Nanobody design against the ribonuclease P protein component

The target was the ribonuclease P protein component from unclassified Nitrosomonadales: MLREDGFDHVVHAENIADKYFKIFFVRNGRKNARLGIIAGKRTLPGAVQRNRVKRAIREAFRQHRIKAQQIDLVVMVRCADSTAAKSEELKTLFSRVEDRCANL

The starting nanobody, numbered sequentially rather than by an antibody scheme, was: QVQLVESGGGLVQAGGSLRLSCAASESLSNLKEMGWFRQAPGPEREFVATINFRTGKLYYRNSVKGRFTISRDNAKNTVYLQMNNMKPEDTAVYYCAARRPSPDLEGLLFQYWGQGTQVTVSS

Co-folded model of the target and the binder:
Amino acid sequence: MLREDGFDHVVHAENIADKYFKIFFVRNGRKNARLGIIAGKRTLPGAVQRNRVKRAIREAFRQHRIKAQQIDLVVMVRCADSTAAKSEELKTLFSRVEDRCANL
Amino acid sequence: QVQLVESGGGLVQAGGSLRLSCAASESLSNLKEMGWFRQAPGPEREFVATINFRTGKLYYRNSVKGRFTISRDNAKNTVYLQMNNMKPEDTAVYYCAARRPSPDLEGLLFQYWGQGTQVTVSS
């Protein structure tokens, strides 16, 4: 089983986006959230750039209450300007995901 | 380097039907997932329908569920999209897309794309 197989269902679910990121999300049956990150070479050719943005996404996720929610997430980097940490944008997107998942 | 060739696009009246075909240049068993995206005037291609060849699972965008059906013919290395009860909002360029298995999460993205076929739904 490849690592991507654990997230196939997520990328076929609903998403929200801004200029820098797209977040696919779906409720899971686990105690905590799971995070996948797509930082593609076409968007970010440099390995240092890719690692920097991945670290920023993981840190924003770690600091947000969404990490304790029952949500699977895949964060896709959409543009090269994302090499700067965009913690405000990520925090806003994570809160929007929570709001979408809170309606019963 | 899988090559994808779409066919079957065209003009159809609202409520009508159209069938798209996408022939792959290799056996579908070499691919993980194949299907259709579309682009109306706007910034991005949107997911329409895909089939995962390993699990057999079919995925549909909510707005097409019950109207569109994806299917395959392994002998012809071809995937079909049957589009019924078409609406003006279905008007777009439809792209066939495919992906291979990958150890990285980049493999969640579709790597191979056709040239696209125009579908226009008149009211």
């Amino acid at each position: 089983m490849l690592r991507e197989d654990g997230f196939d269902h997520v990328v076929h679910a609903e998403n929200i986006a801004d200029k820098y990121f797209k977040i696919f999300f779906v409720r899971n049956g686990r105690k905590n959230a799971r995070l996948g990150i797509i930082a593609g070479k076409r968007t970010l050719p440099g390995a240092v750039q890719r690692n920097r943005v991945k670290r920023a996404i993981r840190e924003a996720f770690r600091q947000h209450r969404i990490k304790a929610q029952q949500i699977d997430l895949v964060v896709m980097v959409r543009c090269a300007d994302s090499t700067a940490a965009k913690s405000e944008e990520l925090k806003t997107l994570f809160s929007r995901v929570e709001d979408r998942c809170a309606n019963l | 380097q899988v090559q994808l060739v779409e066919s079957g696009g065209g003009l159809v009246q609202a409520g009508g039907s159209l069938r798209l075909s996408c022939a792959a240049s290799e056996s579908l068993s070499n691919l993980k997932e194949m299907g259709w995206f579309r682009q109306a005037p706007g910034p991005e291609r949107e997911f329409v329908a895909t089939i995962n060849f390993r699990t057999g699972k079919l995925y549909y965008r909510n707005s097409v569920k019950g109207r569109f059906t994806i299917s395959r013919d392994n002998a012809k290395n071809t995937v079909y999209l049957q589009m019924n009860n078409m609406k003006p909002e279905d008007t777009a360029v439809y792209y066939c897309a495919a992906r291979r298995p990958s150890p990285d999460l980049e493999g969640l993205l579709f790597q191979y794309w056709g040239q696209g076929t125009q579908v226009t739904v008149s009211s």

All structures and outcomes here were predicted by computation, and none was measured.

The first mutant changed binder leucine 108 to phenylalanine and glutamine 111 to aspartate, both in CDR3. Leu108 lay against target Glu4, Phe7, Asp8, Val11, Ile38 and Val74, while Gln111 had no lasting contact. Together the changes impaired predicted binding. Phe108 lost Val74 and a backbone hydrogen bond to Glu4, and Asp111 paired with target Arg42. Neither change could be blamed alone.

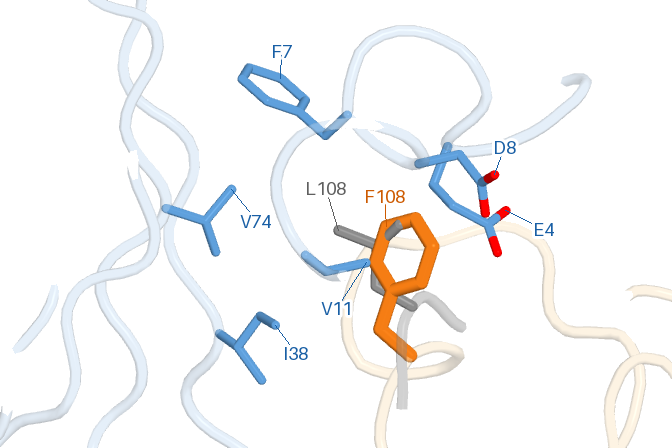
Leucine 108 to phenylalanine, with the old side chain gray, the new one orange, and target Glu4, Phe7, Asp8, Val11, Ile38 and Val74 blue. Dashes in these pictures mark polar contacts in a single prediction; the text follows the consensus of the predictions, so the two can differ.

Next came lysine 32 to tyrosine in CDR1 and lysine 57 to alanine in CDR2. Lys32 formed salt bridges with target Glu4, Asp5 and Asp8, and Lys57 had no stable partner. The prediction was a probable loss in affinity. Tyr32 rested against target Leu2, Glu4 and Asp5 and hydrogen-bonded to Asp5, which perhaps did not make up for the lost charge.

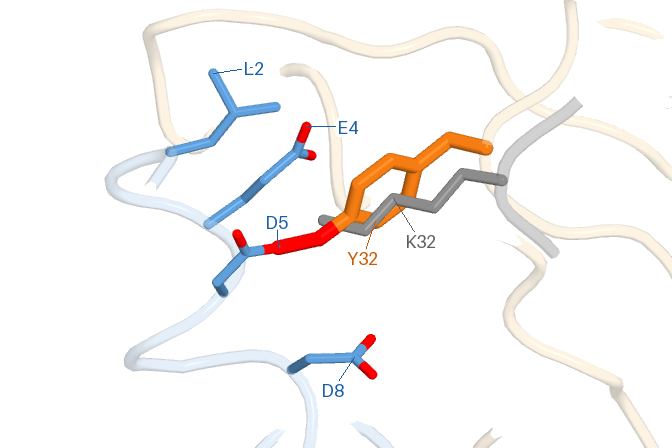
Lysine 32 to tyrosine, beside target Leu2, Glu4, Asp5 and Asp8.

Threonine 50 to glutamate replaced a CDR2 residue hydrogen-bonded to target His12. Relative to the starting design, it seemed to strongly disfavor modelled complex formation. No reliable binding arrangement emerged, possibly because a longer, acidic side chain fitted poorly near target Asp8.

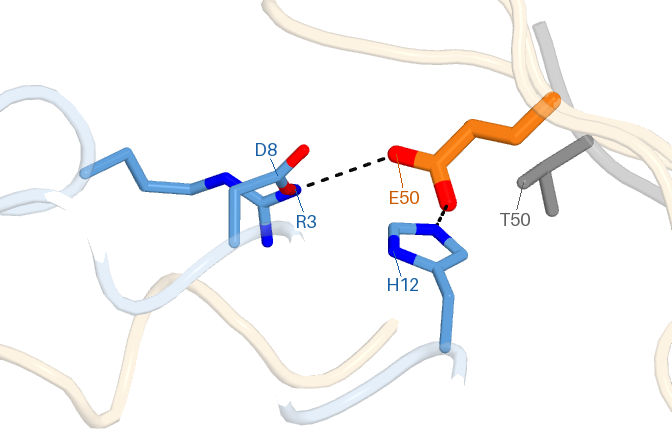
Threonine 50 to glutamate, with target Arg3, Asp8 and His12.

Proline 101 to leucine and leucine 105 to valine followed in CDR3. Pro101 grazed target Leu2 and Glu4, while Leu105 sat against Arg3, Glu4, Phe7 and Gly36. Predicted binding was far worse than that of the best design so far, and the complex was poorly defined. Lost reach at 105 or added bulk at 101 could have been responsible.

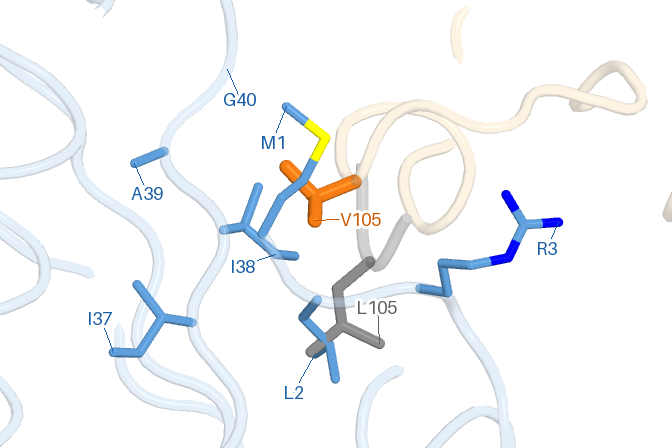
Leucine 105 to valine, with target Met1 to Arg3 and Ile37 to Gly40.

Another mutant combined tyrosine 59 to phenylalanine with leucine 105 to alanine. Tyr59, in CDR2, leaned on target His12, and Leu105 covered the patch around target Phe7. Its modelled grip was much looser than before, with no dependable placement. Removing most of the leucine side chain plausibly cost packing, though the missing tyrosine hydroxyl may also have mattered.

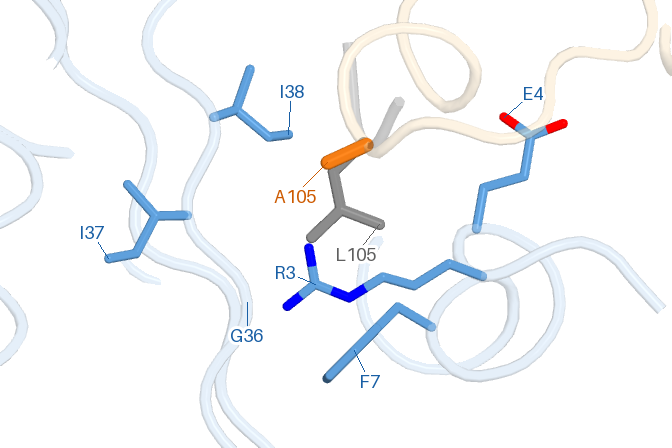
Leucine 105 to alanine, overlaid on the earlier design's pose, with target Arg3, Glu4, Phe7 and Gly36 to Ile38.

Glutamate 33 to leucine in CDR1 was paired with leucine 109 to asparagine in CDR3. Glu33 hydrogen-bonded to target His12, and Leu109 touched target Ile38 and Met76. This binder greatly underperformed the best design so far in prediction. Its contacts were uncertain, but each change had removed chemistry that seemed suited to its partners, polar at 33 and hydrophobic at 109.

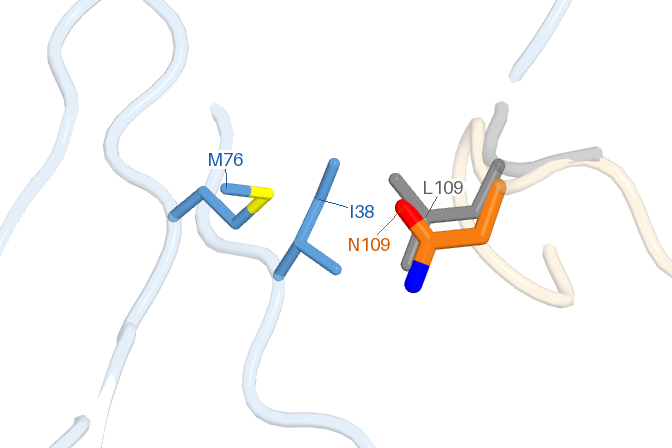
Leucine 109 to asparagine, overlaid on the earlier design's pose, with target Ile38 and Met76.

Aspartate 104 to tryptophan enlarged a CDR3 residue that only brushed target Glu4. In this binder, it severely impaired predicted binding. No trustworthy complex was obtained, and the faint original contact did not explain the loss. The loop's shape may have been disturbed.

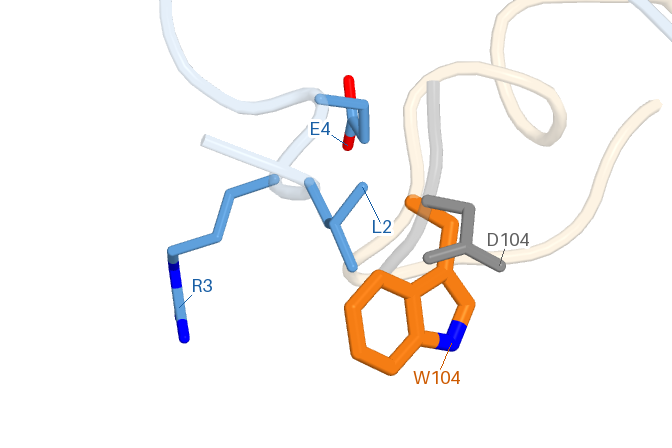
Aspartate 104 to tryptophan, near target Leu2, Arg3 and Glu4.

Lysine 32 to tyrosine returned, now with glutamate 33 to methionine. The old residues engaged the target's acidic patch and His12, respectively. The predictions suggested no real difference in affinity, so the starting design stayed. Tyr32 again hydrogen-bonded to target Asp5, and Met33 lay against target Asp8 and His12. Methionine may have offset a cost of tyrosine, or the earlier loss may have come from binder Ala57.

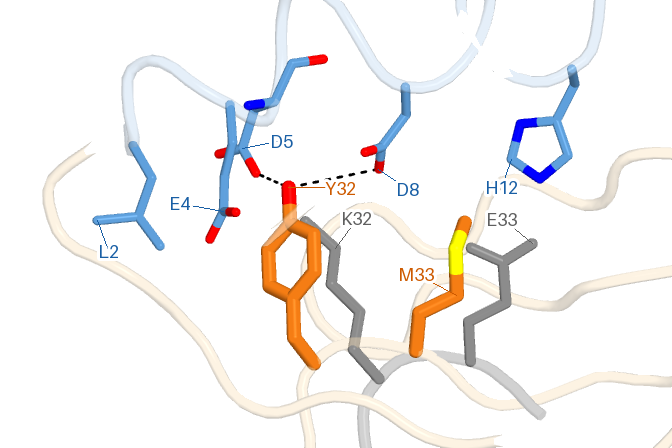
Lysine 32 to tyrosine and glutamate 33 to methionine, with target Leu2, Glu4, Asp5, Asp8 and His12.

Leucine 108 to tryptophan altered the residue nestled among target Phe7, Val11 and Ile38. Compared with the best design so far, it appeared to heavily disfavor the computed complex. The binder found no convincing position, perhaps because the double ring was too large for this site.

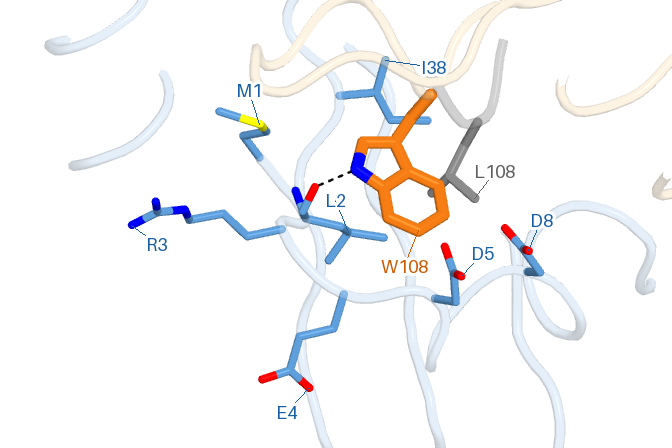
Leucine 108 to tryptophan, with target Met1 to Asp5, Asp8 and Ile38.

Proline 101 to glycine came with glutamate 106 to lysine, both in CDR3. Pro101 had only marginal contacts, whereas Glu106 touched target Gly40 and hydrogen-bonded to the backbone of Lys41. Predicted binding was better than that of the best design so far, and both changes were carried forward. Gly101 skimmed target Glu4, Lys106 sat near the like charge of target Lys41, and binder Tyr59 gained a hydrogen bond to target Asp8. The changed residues' contacts did not explain the gain, though glycine may have let the loop settle differently.

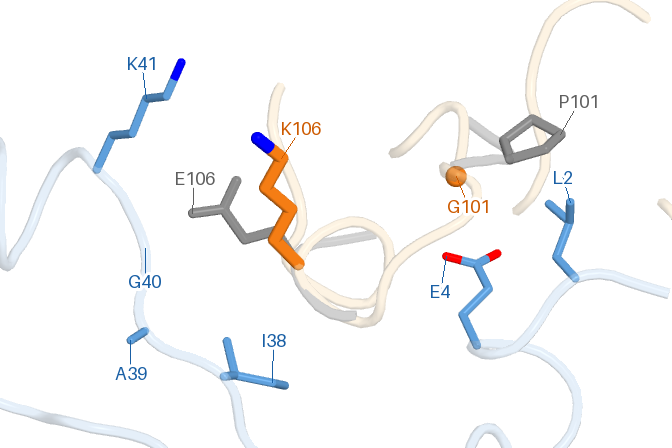
Glutamate 106 to lysine and proline 101 to glycine, with target Leu2, Glu4 and Ile38 to Lys41.

On this new background, leucine 108 to phenylalanine was tried alone. Leu108 now touched target Glu4, Phe7, Val11 and Ile38. The mutant's predicted grip was far looser than before, and its position was unresolved. The ring apparently could not be accommodated in this context.

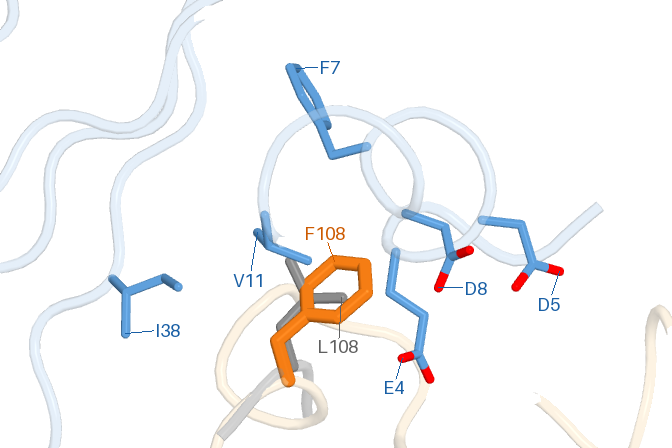
Leucine 108 to phenylalanine, with target Glu4, Asp5, Phe7, Asp8, Val11 and Ile38.

Glycine 101 to histidine added a side chain where the binder scarcely met target Glu4. The computed result pointed to a large loss in affinity, with no well-defined complex. As with the earlier leucine, bulk here may have interfered with the loop's conformation.

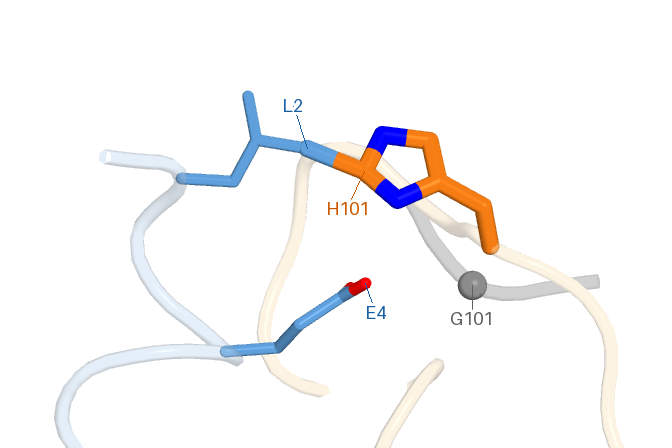
Glycine 101 to histidine, near target Leu2 and Glu4.

Glycine 107 to valine changed another CDR3 residue in light contact with target Glu4. Relative to the best design so far, it seemed to sharply disfavor modelled complex formation. No contacts could be assigned reliably. A branched side chain may have lacked room, or prevented a backbone turn that glycine allowed.

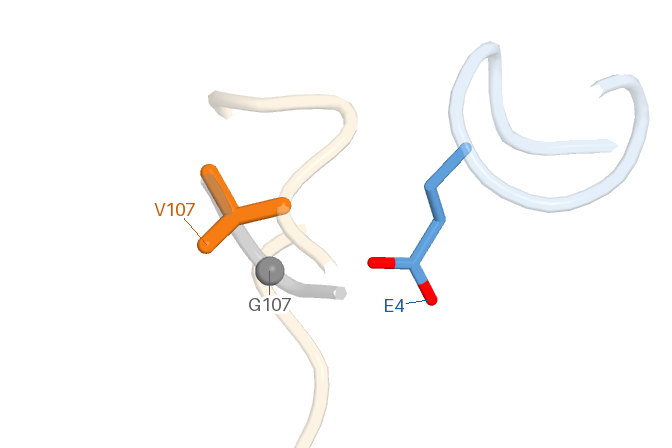
Glycine 107 to valine, overlaid on the earlier design's pose, with target Glu4.

Arginine 99 to asparagine accompanied proline 103 to histidine in CDR3. Arg99 formed salt bridges with target Glu4 and Asp8, while Pro103 grazed target Leu2, Arg3 and Glu4. Expected binding was much worse than that of the best design so far. Asn99 held no lasting contact, and His103 remained peripheral. Losing the arginine's charge pairs was a likely cause, despite new ones from binder Lys32 and Arg54, but losing proline's rigidity could also have contributed.

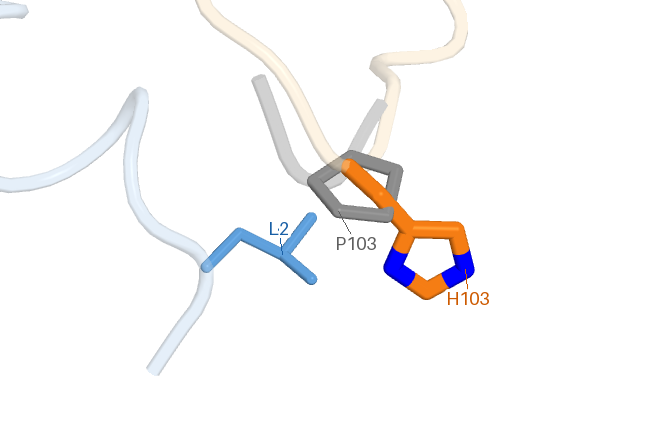
Proline 103 to histidine, near target Leu2.

Lysine 106 to glutamate restored the original residue where lysine had been close to target Lys41. The modelled grip was tighter than before, and the change was kept. Glu106 lay against target Ala39 and Gly40, presumably with the repulsion relieved. This design differed from the start only by Gly101, so the earlier gain could be credited to glycine.

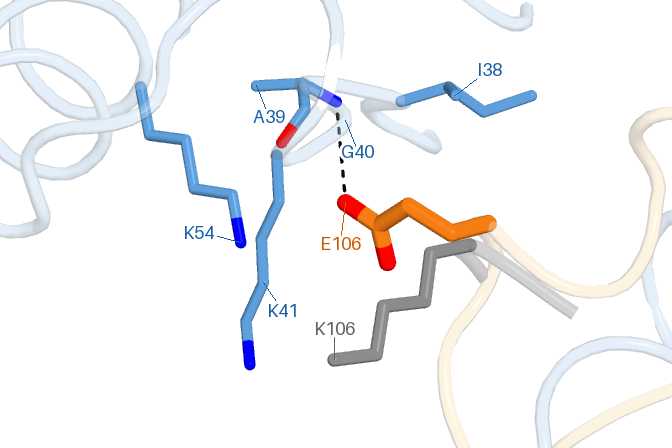
Lysine 106 to glutamate, with target Ile38 to Lys41 and Lys54.

Lysine 32 to arginine was then combined with leucine 108 to phenylalanine. Lys32 paired with target Glu4 and Asp5, and Leu108 touched target Glu4, Phe7, Val11 and Ile38. The binder bearing both outperformed the best design so far in prediction and replaced it. Arg32 kept the Glu4 salt bridge, Phe108 added contact with target Asp8, and binder Arg54 engaged target Leu2 and Asp5, although binder Arg99 lost its bridge to Asp8. Phenylalanine's effect may have depended on the residues at 32, 101 and 106, but arginine was never tested alone, so the credit could not be divided.

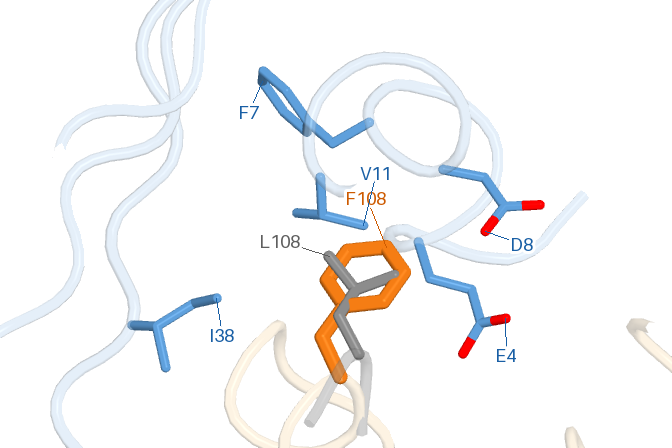
Leucine 108 to phenylalanine, with target Glu4, Phe7, Asp8, Val11 and Ile38.

The best design overall carried Arg32, Gly101 and Phe108, had a confidently modelled interface, and was predicted to bind far better than the start: QVQLVESGGGLVQAGGSLRLSCAASESLSNLREMGWFRQAPGPEREFVATINFRTGKLYYRNSVKGRFTISRDNAKNTVYLQMNNMKPEDTAVYYCAARRGSPDLEGFLFQYWGQGTQVTVSS

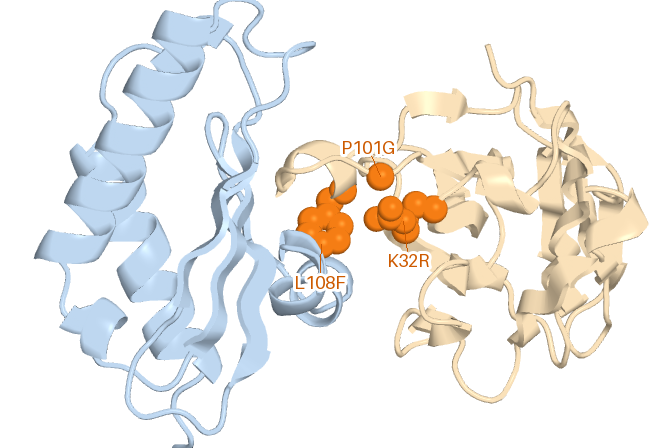
The whole final complex, with the target pale blue, the binder pale orange and the side chains that differ from the start as orange spheres.

The predictions favored positive side chains at binder positions 32, 54 and 99, facing the target's acidic Glu4 and Asp5, although tyrosine at 32 was tolerated alongside Met33. They favored hydrophobic residues at 105, 108 and 109 over the target surface formed by Phe7, Val11 and Ile38. Around target Asp8 and His12, the best design retained polar Glu33, Thr50 and Asn52 and aromatic Phe47 and Tyr59. Acidic residues suited the basic regions, with binder Glu106 meeting target Lys54 and framework Glu44 meeting target Lys22 and Arg78. Glycine was preferred at binder positions 101 and 107.

The predictions argued against bulk at 101, 104 or 107, glutamate at 50, lysine at 106 and tryptophan at 108. Mutants that shortened Leu105, made Leu109 polar or removed Arg99 also fared badly, though each carried a second change. Phenylalanine at 108 was favored only in the company of Arg32, Gly101 and Glu106.